# Designing a minibinder against a DUF985 domain-containing protein

How can a small helical protein fit a surface that mixes hydrophobic side chains, charged groups and exposed backbone? Burying nonpolar surface is generally favorable, but polar groups stripped of water need new partners. Our target, a DUF985 domain-containing protein, poses this problem to a 74-residue minibinder. All structures and binding effects described here are computed, not measured.

Target sequence: MQTADEFIQLLELEQHIEGGYYRSSYSSQSNFDQTRSLWSSIYFLLRTGEVSHFHRLTADEMWYFHAGESLTIYMISEQGELTTAQLGLNIAAGERPQFLVPKGCIFGSAMNQPGFSLVGCMVSPGFTFNDFELFNQETLMAMYPQHEDIIRRLSRNEG

Starting binder: SALEDLADKYFNPQQKAEFLRLAEKLDRRAEERRSSGLGASEKAIRNLAFSNIRLFAQFEGVDHEKFMEEYKAL

Predicted starting complex, target first:
């Protein structure tokens, strides 16, 4: 946990109400359209007991592992299928150092082991809140009752 | 309008434009969910829209607790 605290302090990460800690790192100076840059990126850090809650984007998001312990990305497709990806450095165990989360997926993440995970996340086109959609537990349960266990872990009951 | 007046109170012009687009999108999403037949309660649908607006206000650095009190009262 000291190492997580050092990253939080030295990278000036802010606690995110969605879960974990983040800070915007880079954003293209060129625009994709009237409202979005060509791309933008953040640092994202997750600690033991923290989760990134289920949300959806209209852009693809690349995840890049930087340091710490591996984490699982949970994805519910537009068809309602739950899949996972292991983000980390143990390639032999099936972990990947980077992973593409497809646009339109509802996704979140959680730690696999005690500790922390530091990652980079990049979207193209660049992030705006009009491309972001947060979900709550009851709405997700209505849509995907078959995924109750992970929905309870990765969504807030009310908001 | 009351919504635009509230937005003027808390947001600069760029933030206001983004807020109004977001609010309109969330209204459409709420109506889609009401007509979907999936069974989510009206409370859950409304609270989801509020959570998204609250995150926007927090991200923009305004007093989001006070903003949300006024927004919910509309």
């Amino acid at each position: 946990m000291q190492t997580a605290d050092e990253f939080i302090q030295l990278l000036e990460l802010e606690q995110h109400i969605e879960g974990g800690y983040y800070r915007s790192s880079y954003s293209s100076q060129s625009n994709f359209d009237q409202t979005r840059s060509l791309w933008s990126s953040i640092y994202f850090l997750l600690r033991t007991g923290e989760v990134s809650h289920f949300h959806r984007l209209t852009a693809d998001e690349m995840w890049y592992f930087h340091a710490g312990e591996s984490l699982t990305i949970y994805m519910i497709s537009e068809q309602g299928e739950l899949t996972t990806a292991q983000l980390g450095l143990n390639i032999a165990a099936g972990e990947r150092p980077q992973f593409l989360v497809p646009k339109g997926c509802i996704f979140g993440s959680a730690m696999n082991q005690p500790g922390f995970s530091l990652v980079g996340c990049m979207v193209s086109p660049g992030f705006t809140f009009n491309d972001f959609e947060l979900f709550n537990q009851e709405t997700l349960m209505a849509m995907y009752p078959q995924h109750e266990d992970i929905i309870r872990r990765l969504s807030r009951n009310e908001g | 309008s009351a919504l635009e007046d509230l937005a003027d109170k808390y947001f600069n012009p760029q933030q206001k434009a983004e807020f109004l687009r977001l609010a309109e999108k969330l209204d459409r999403r709420a109506e889609e969910r009401r007509s979907s037949g999936l069974g989510a309660s009206e409370k859950a649908i409304r609270n989801l829209a509020f959570s998204n607006i609250r995150l926007f206000a927090q991200f923009e650095g305004v007093d989001h607790e006070k903003f949300m009190e006024e927004y919910k009262a509309l």

Each variant is built on and compared with the template, the best design so far. Mutations are always in the binder.

## 1. Arg54 to Trp

Arg54, in helix 3, only grazes target Ile17. The variant is predicted to bind more weakly and is set aside. Tryptophan does rest against Ile17, so the contacts do not explain the loss.

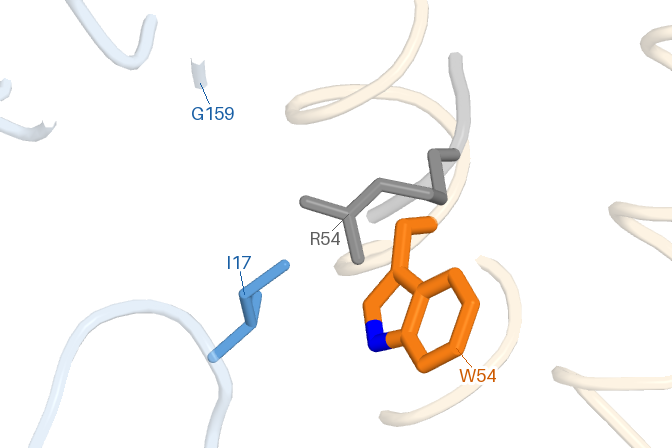
Arg54 to Trp, with the old side chain gray, the new one orange, and target Ile17 and Gly159 blue. The close-ups each come from a single predicted structure, whose polar contacts are dashed; some don't hold up in repeat predictions, and the text doesn't count them.

## 2. Leu22 to Arg and Arg33 to Ala

In helix 2, Leu22 lies against target Phe129 and hydrogen-bonds through its backbone to Asn130. Arg33 forms a salt bridge with target Glu133, near the target's Arg56.

The predicted effect is strongly negative, and no reliable binding pose emerges. Placing a charge on a hydrophobic patch or removing the salt bridge could each be responsible.

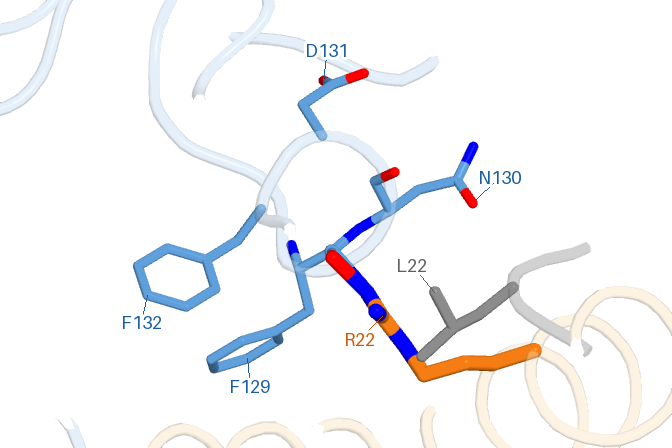
Leu22 to Arg beside target Phe129, Asn130 and Phe132.

## 3. Arg29 to Lys

Arg29, in helix 2, also pairs with target Glu133 near the positive Arg56. The mutation is predicted to be neutral, so the template stays. Lysine keeps both the attraction and the repulsion, which probably explains the tie.

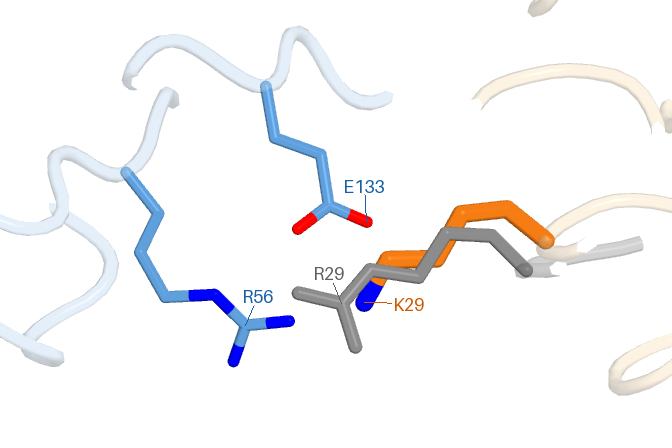
Arg29 to Lys with target Arg56 and Glu133.

## 4. Arg33 to Tyr and Phe59 to His

Arg33 pairs with target Glu133, while Phe59, in helix 3, touches target Tyr22 and Phe129. This variant is favored by the calculation and becomes the template.

Tyr33 hydrogen-bonds to Glu133 without bringing positive charge near target Arg56. His59 keeps both aromatic neighbors and adds a hydrogen bond to Tyr22. Either mutation may supply the gain, which comes despite two lost hydrogen bonds to target Asn130.

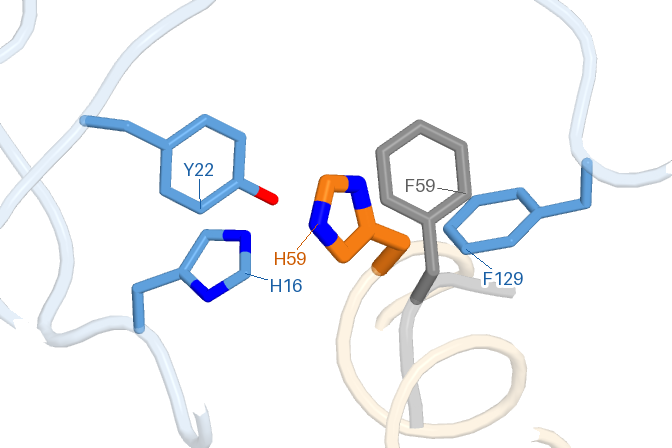
Phe59 to His among target His16, Tyr22 and Phe129.

## 5. Ala40 to Ile

Ala40, in the loop between helices 2 and 3, scarcely reaches target Glu138 and Thr139. The variant is predicted to bind more tightly, and Ile40 is carried forward. The branched side chain meets both residues and target Ala142, probably burying helix surface that a methyl group leaves exposed.

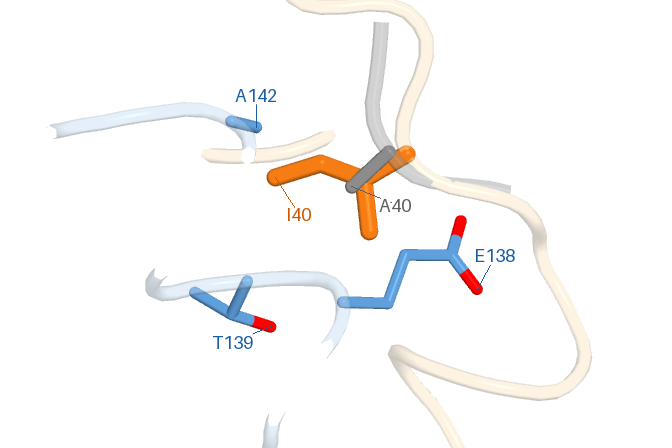
Ala40 to Ile with target Glu138, Thr139 and Ala142.

## 6. Leu22 to Pro

In this template, the backbone of Leu22 hydrogen-bonds to target Asn130. Proline is predicted to be deleterious. It touches target Phe129 and Asn130, but the hydrogen bond disappears. With its constrained ring and no amide hydrogen, proline may also distort helix 2.

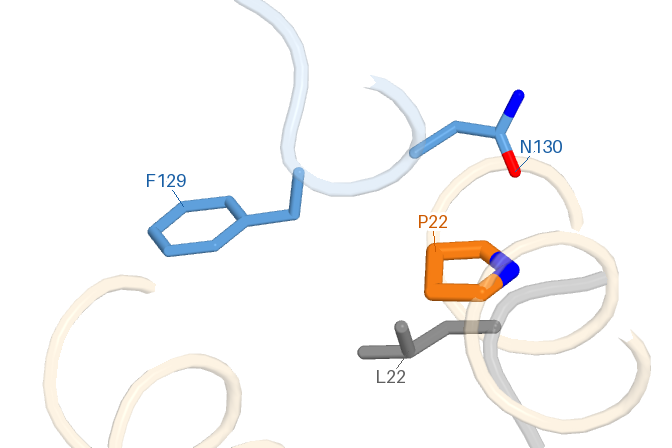
Leu22 to Pro beside target Phe129 and Asn130.

## 7. His59 to Tyr and His64 to Phe

His59 now sits against target Phe127 and Phe129, while His64, in helix 4, has no consistent target partner. The calculation finds little difference, and both histidines stay. Tyr59 keeps the same neighbors and Phe64 merely brushes target Ile17, apparently adding little.

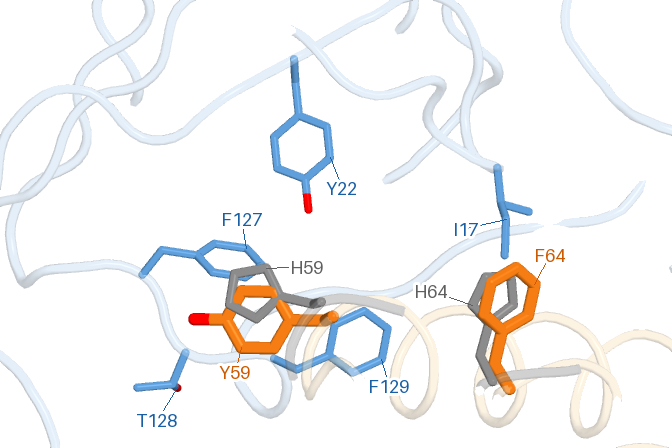
His59 to Tyr and His64 to Phe with target Ile17, Phe127 and Phe129.

## 8. Ala44 to Gln and Asn52 to Glu

In helix 3, Ala44 touches target Glu138, and its backbone hydrogen-bonds to Asn136. Asn52 lies against target Leu134 and hydrogen-bonds to that residue's backbone.

The pair is strongly disfavored by the calculation, which cannot place the binder reliably. Glutamine may be too bulky, and glutamate cannot donate a hydrogen bond as asparagine can, but their effects cannot be separated.

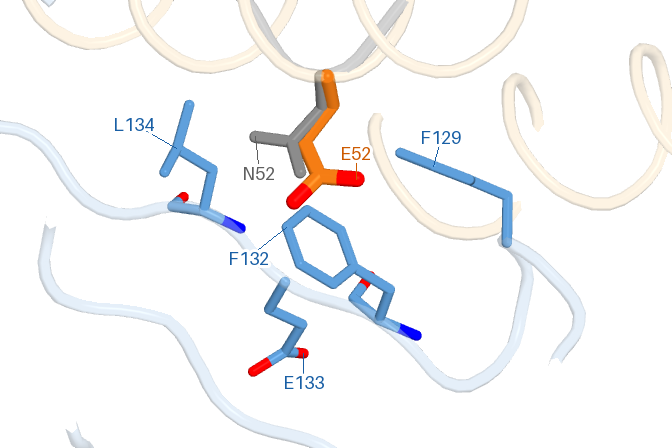
Asn52 to Glu, laid onto the template's pose, with target Phe132, Glu133 and Leu134.

## 9. Asn52 to Val and Leu55 to Tyr

Asn52 bonds to the backbone of target Leu134. One turn along, Leu55 nestles among target His16, Ile17, Phe129 and Phe132. The result is a poorer predicted binder.

Tyr55 retains those neighbors and hydrogen-bonds to His16, but Val52 loses the backbone bond and hardly reaches Leu134. That loss, or crowding by the larger ring, may outweigh the new bond.

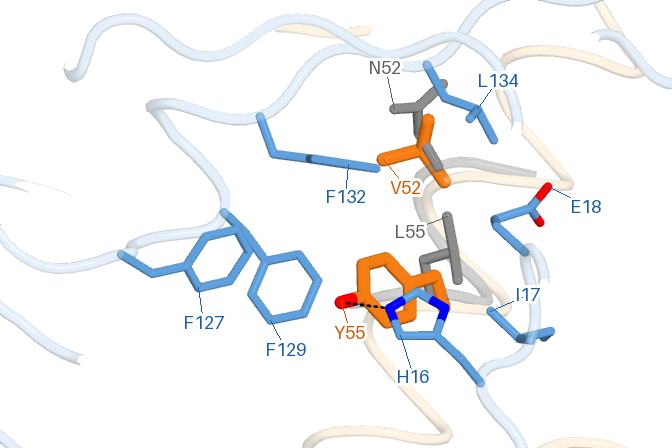
Asn52 to Val and Leu55 to Tyr with target His16, Phe132 and Leu134.

## 10. Lys25 to Gln and Leu38 to Ala

Lys25, in helix 2, hydrogen-bonds to the target backbone at Asn130 and Phe132. Loop residue Leu38 touches target Ala142. The predicted effect is neutral, leaving the template unchanged.

Gln25 keeps the Asn130 bond, binder Arg29 takes over the Phe132 bond, and Ala38 meets target Met143. These rearrangements may offset what is lost.

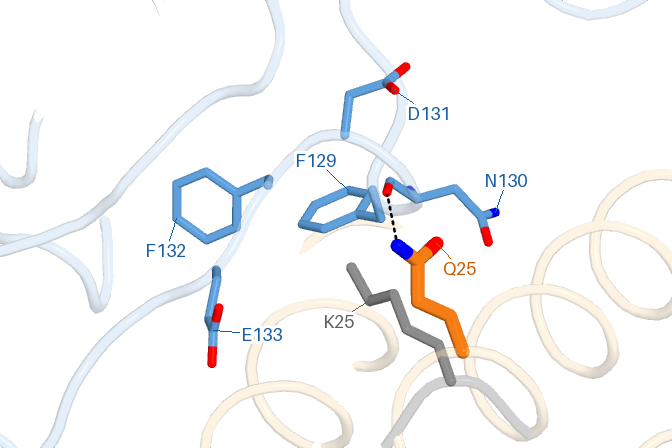
Lys25 to Gln beside target Asn130 and Phe132.

## 11. Ala49 to Val and Gln58 to His

In helix 3, Ala49 makes no lasting target contact, while Gln58 touches target Ile17 and hydrogen-bonds to the backbone of Gln15 and Ile17. The pair is predicted to be beneficial, and both mutations enter the template.

His58 stays against Ile17 without either hydrogen bond, and Val49 still lacks a target partner. These local contacts do not explain the gain. A subtle repositioning may contribute, since binder Tyr33 regains its bond to target Glu133 and binder Leu48 again reaches target Thr139.

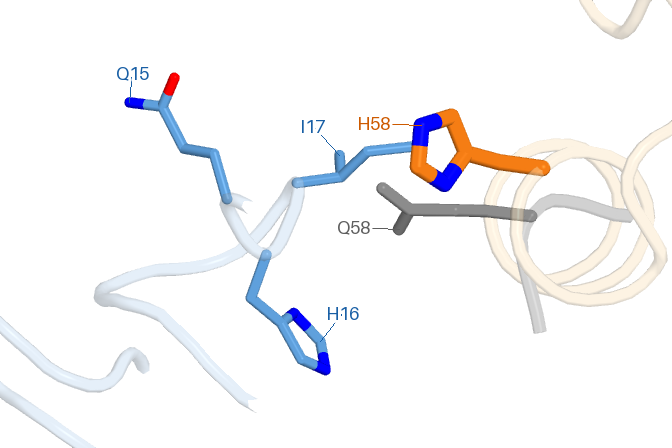
Gln58 to His with target Gln15, His16 and Ile17.

## 12. Asn52 to Ser and Arg54 to Glu

Asn52 holds the backbone of target Leu134, and Arg54 now leans on target Ile17. This variant is predicted to bind more weakly. Both replacements only skim their partners, and the Leu134 hydrogen bond is gone. The shorter side chains probably lack reach, although the charge reversal may matter too.

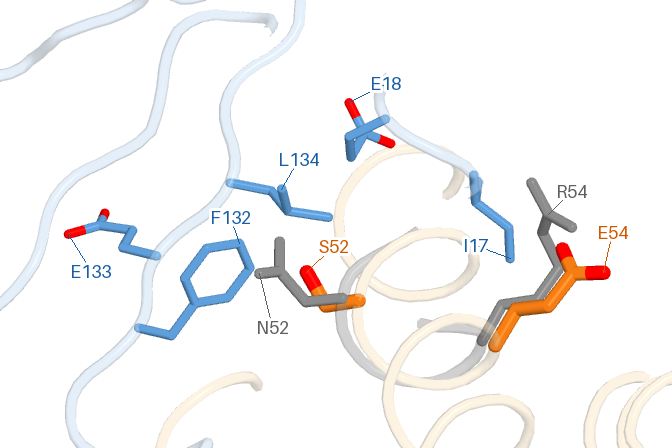
Asn52 to Ser and Arg54 to Glu with target Ile17, Glu18 and Leu134.

## 13. Arg29 to Lys and Ala44 to Arg

Arg29 pairs with target Glu133, while Ala44 contacts target Asn136 and Glu138. Here the predicted effect is strongly negative.

Lys29 keeps its salt bridge and Arg44 forms one with Glu138, but the backbone bond to Asn136 vanishes, as do binder Ser41's bonds to Glu138. Since Lys29 alone is neutral in variant 3, Arg44 is the likelier cause, perhaps wedging the surfaces apart.

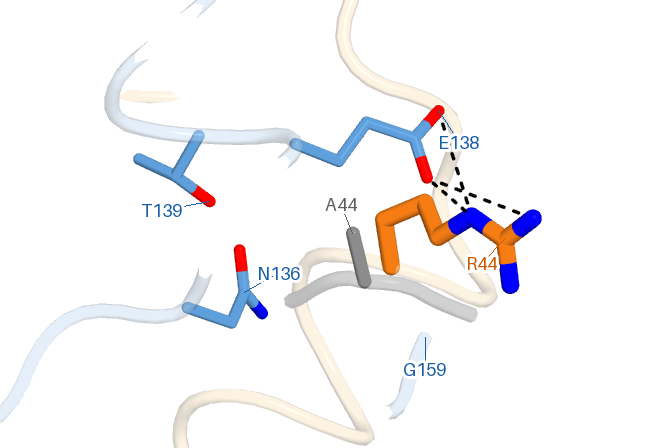
Ala44 to Arg among target Asn136, Glu138 and Thr139.

## 14. Tyr33 to Leu and Ser41 to Asp

Tyr33 bonds to target Glu133 and touches Thr139. Loop residue Ser41 hydrogen-bonds to target Glu138 through both backbone and side chain. The combination is disfavored by the calculation.

Leu33 keeps only the Thr139 contact, and Asp41 trades both bonds for a negative charge beside Glu138. Lost hydrogen bonds and repulsion are both plausible causes.

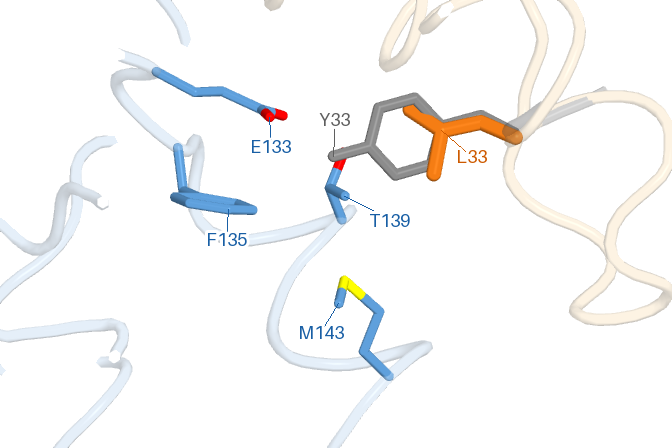
Tyr33 to Leu with target Glu133, Thr139 and Met143.

## 15. Leu38 to Lys

Leu38 rests on target Ala142 and Met143. Predicted binding is essentially unchanged, so leucine stays. Lysine still touches Ala142, suggesting that its hydrocarbon stem is an adequate substitute.

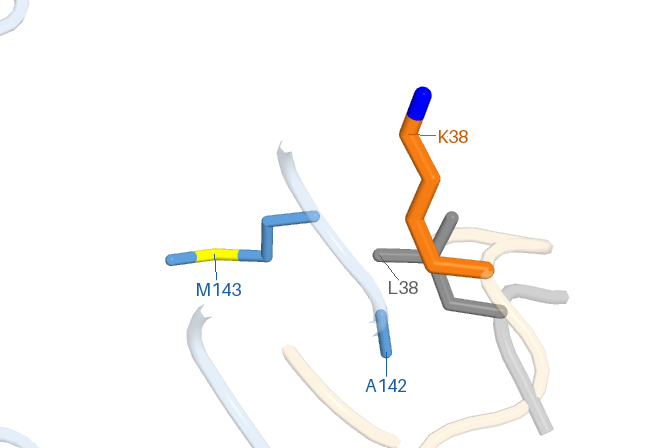
Leu38 to Lys beside target Ala142 and Met143.

## 16. Asn52 to Met and Arg54 to Val

Asn52 bonds to the target backbone at Leu134, and Arg54 contacts target Ile17. The variant is a far poorer predicted binder.

Met52 spreads over target Phe132, Glu133 and Leu134 without the hydrogen bond, while Val54 loses contact with the target. Extra nonpolar contact apparently cannot repay these losses.

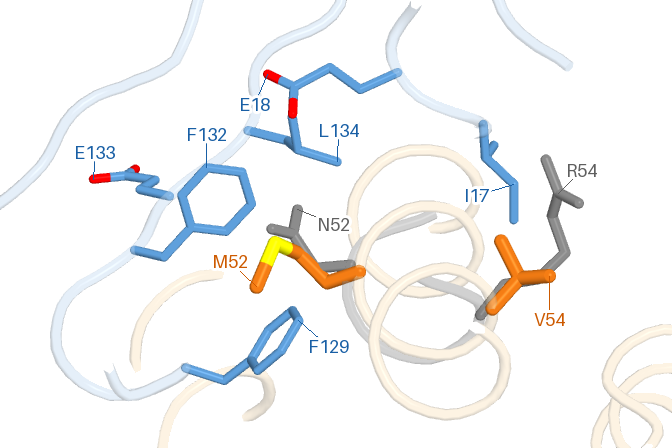
Asn52 to Met and Arg54 to Val with target Ile17, Phe132 and Leu134.

## What this target wants from a binder

The best design is variant 11, predicted to bind far more tightly than the start. It carries Arg33 to Tyr, Ala40 to Ile, Ala49 to Val, Gln58 to His and Phe59 to His.

Final binder: SALEDLADKYFNPQQKAEFLRLAEKLDRRAEEYRSSGLGISEKAIRNLVFSNIRLFAHHEGVDHEKFMEEYKAL

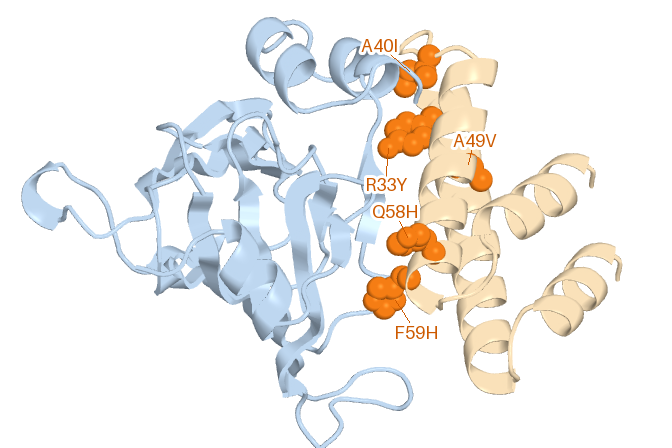
The final complex, with the target pale blue, the binder pale orange, and side chains that differ from the start as orange spheres.

The predictions favor hydrophobic cover in two places. Binder Leu22, Leu55, Phe56 and His59 surround target Phe129, with Arg54 and His58 on the target's nearby Ile17. Binder Ile40 and Leu48 cover the target helix around Thr139, and isoleucine at 40 is the only gain traced to a single mutation.

Around these patches, the predictions favor uncharged hydrogen-bonding groups on the binder: asparagine at 52 for the backbone of target Leu134, tyrosine at 33 for Glu133, and serine at 41 for Glu138. Position 44 appears to need a small residue. These preferences are inferred from paired mutations. Binder positions 25, 29 and 38 tolerate the replacements tried.

The calculations argue against proline at 22 and tryptophan at 54 and, less directly, against arginine at 22, an acid at 41, bulk at 44, or any trade of Asn52's hydrogen bond for more nonpolar contact.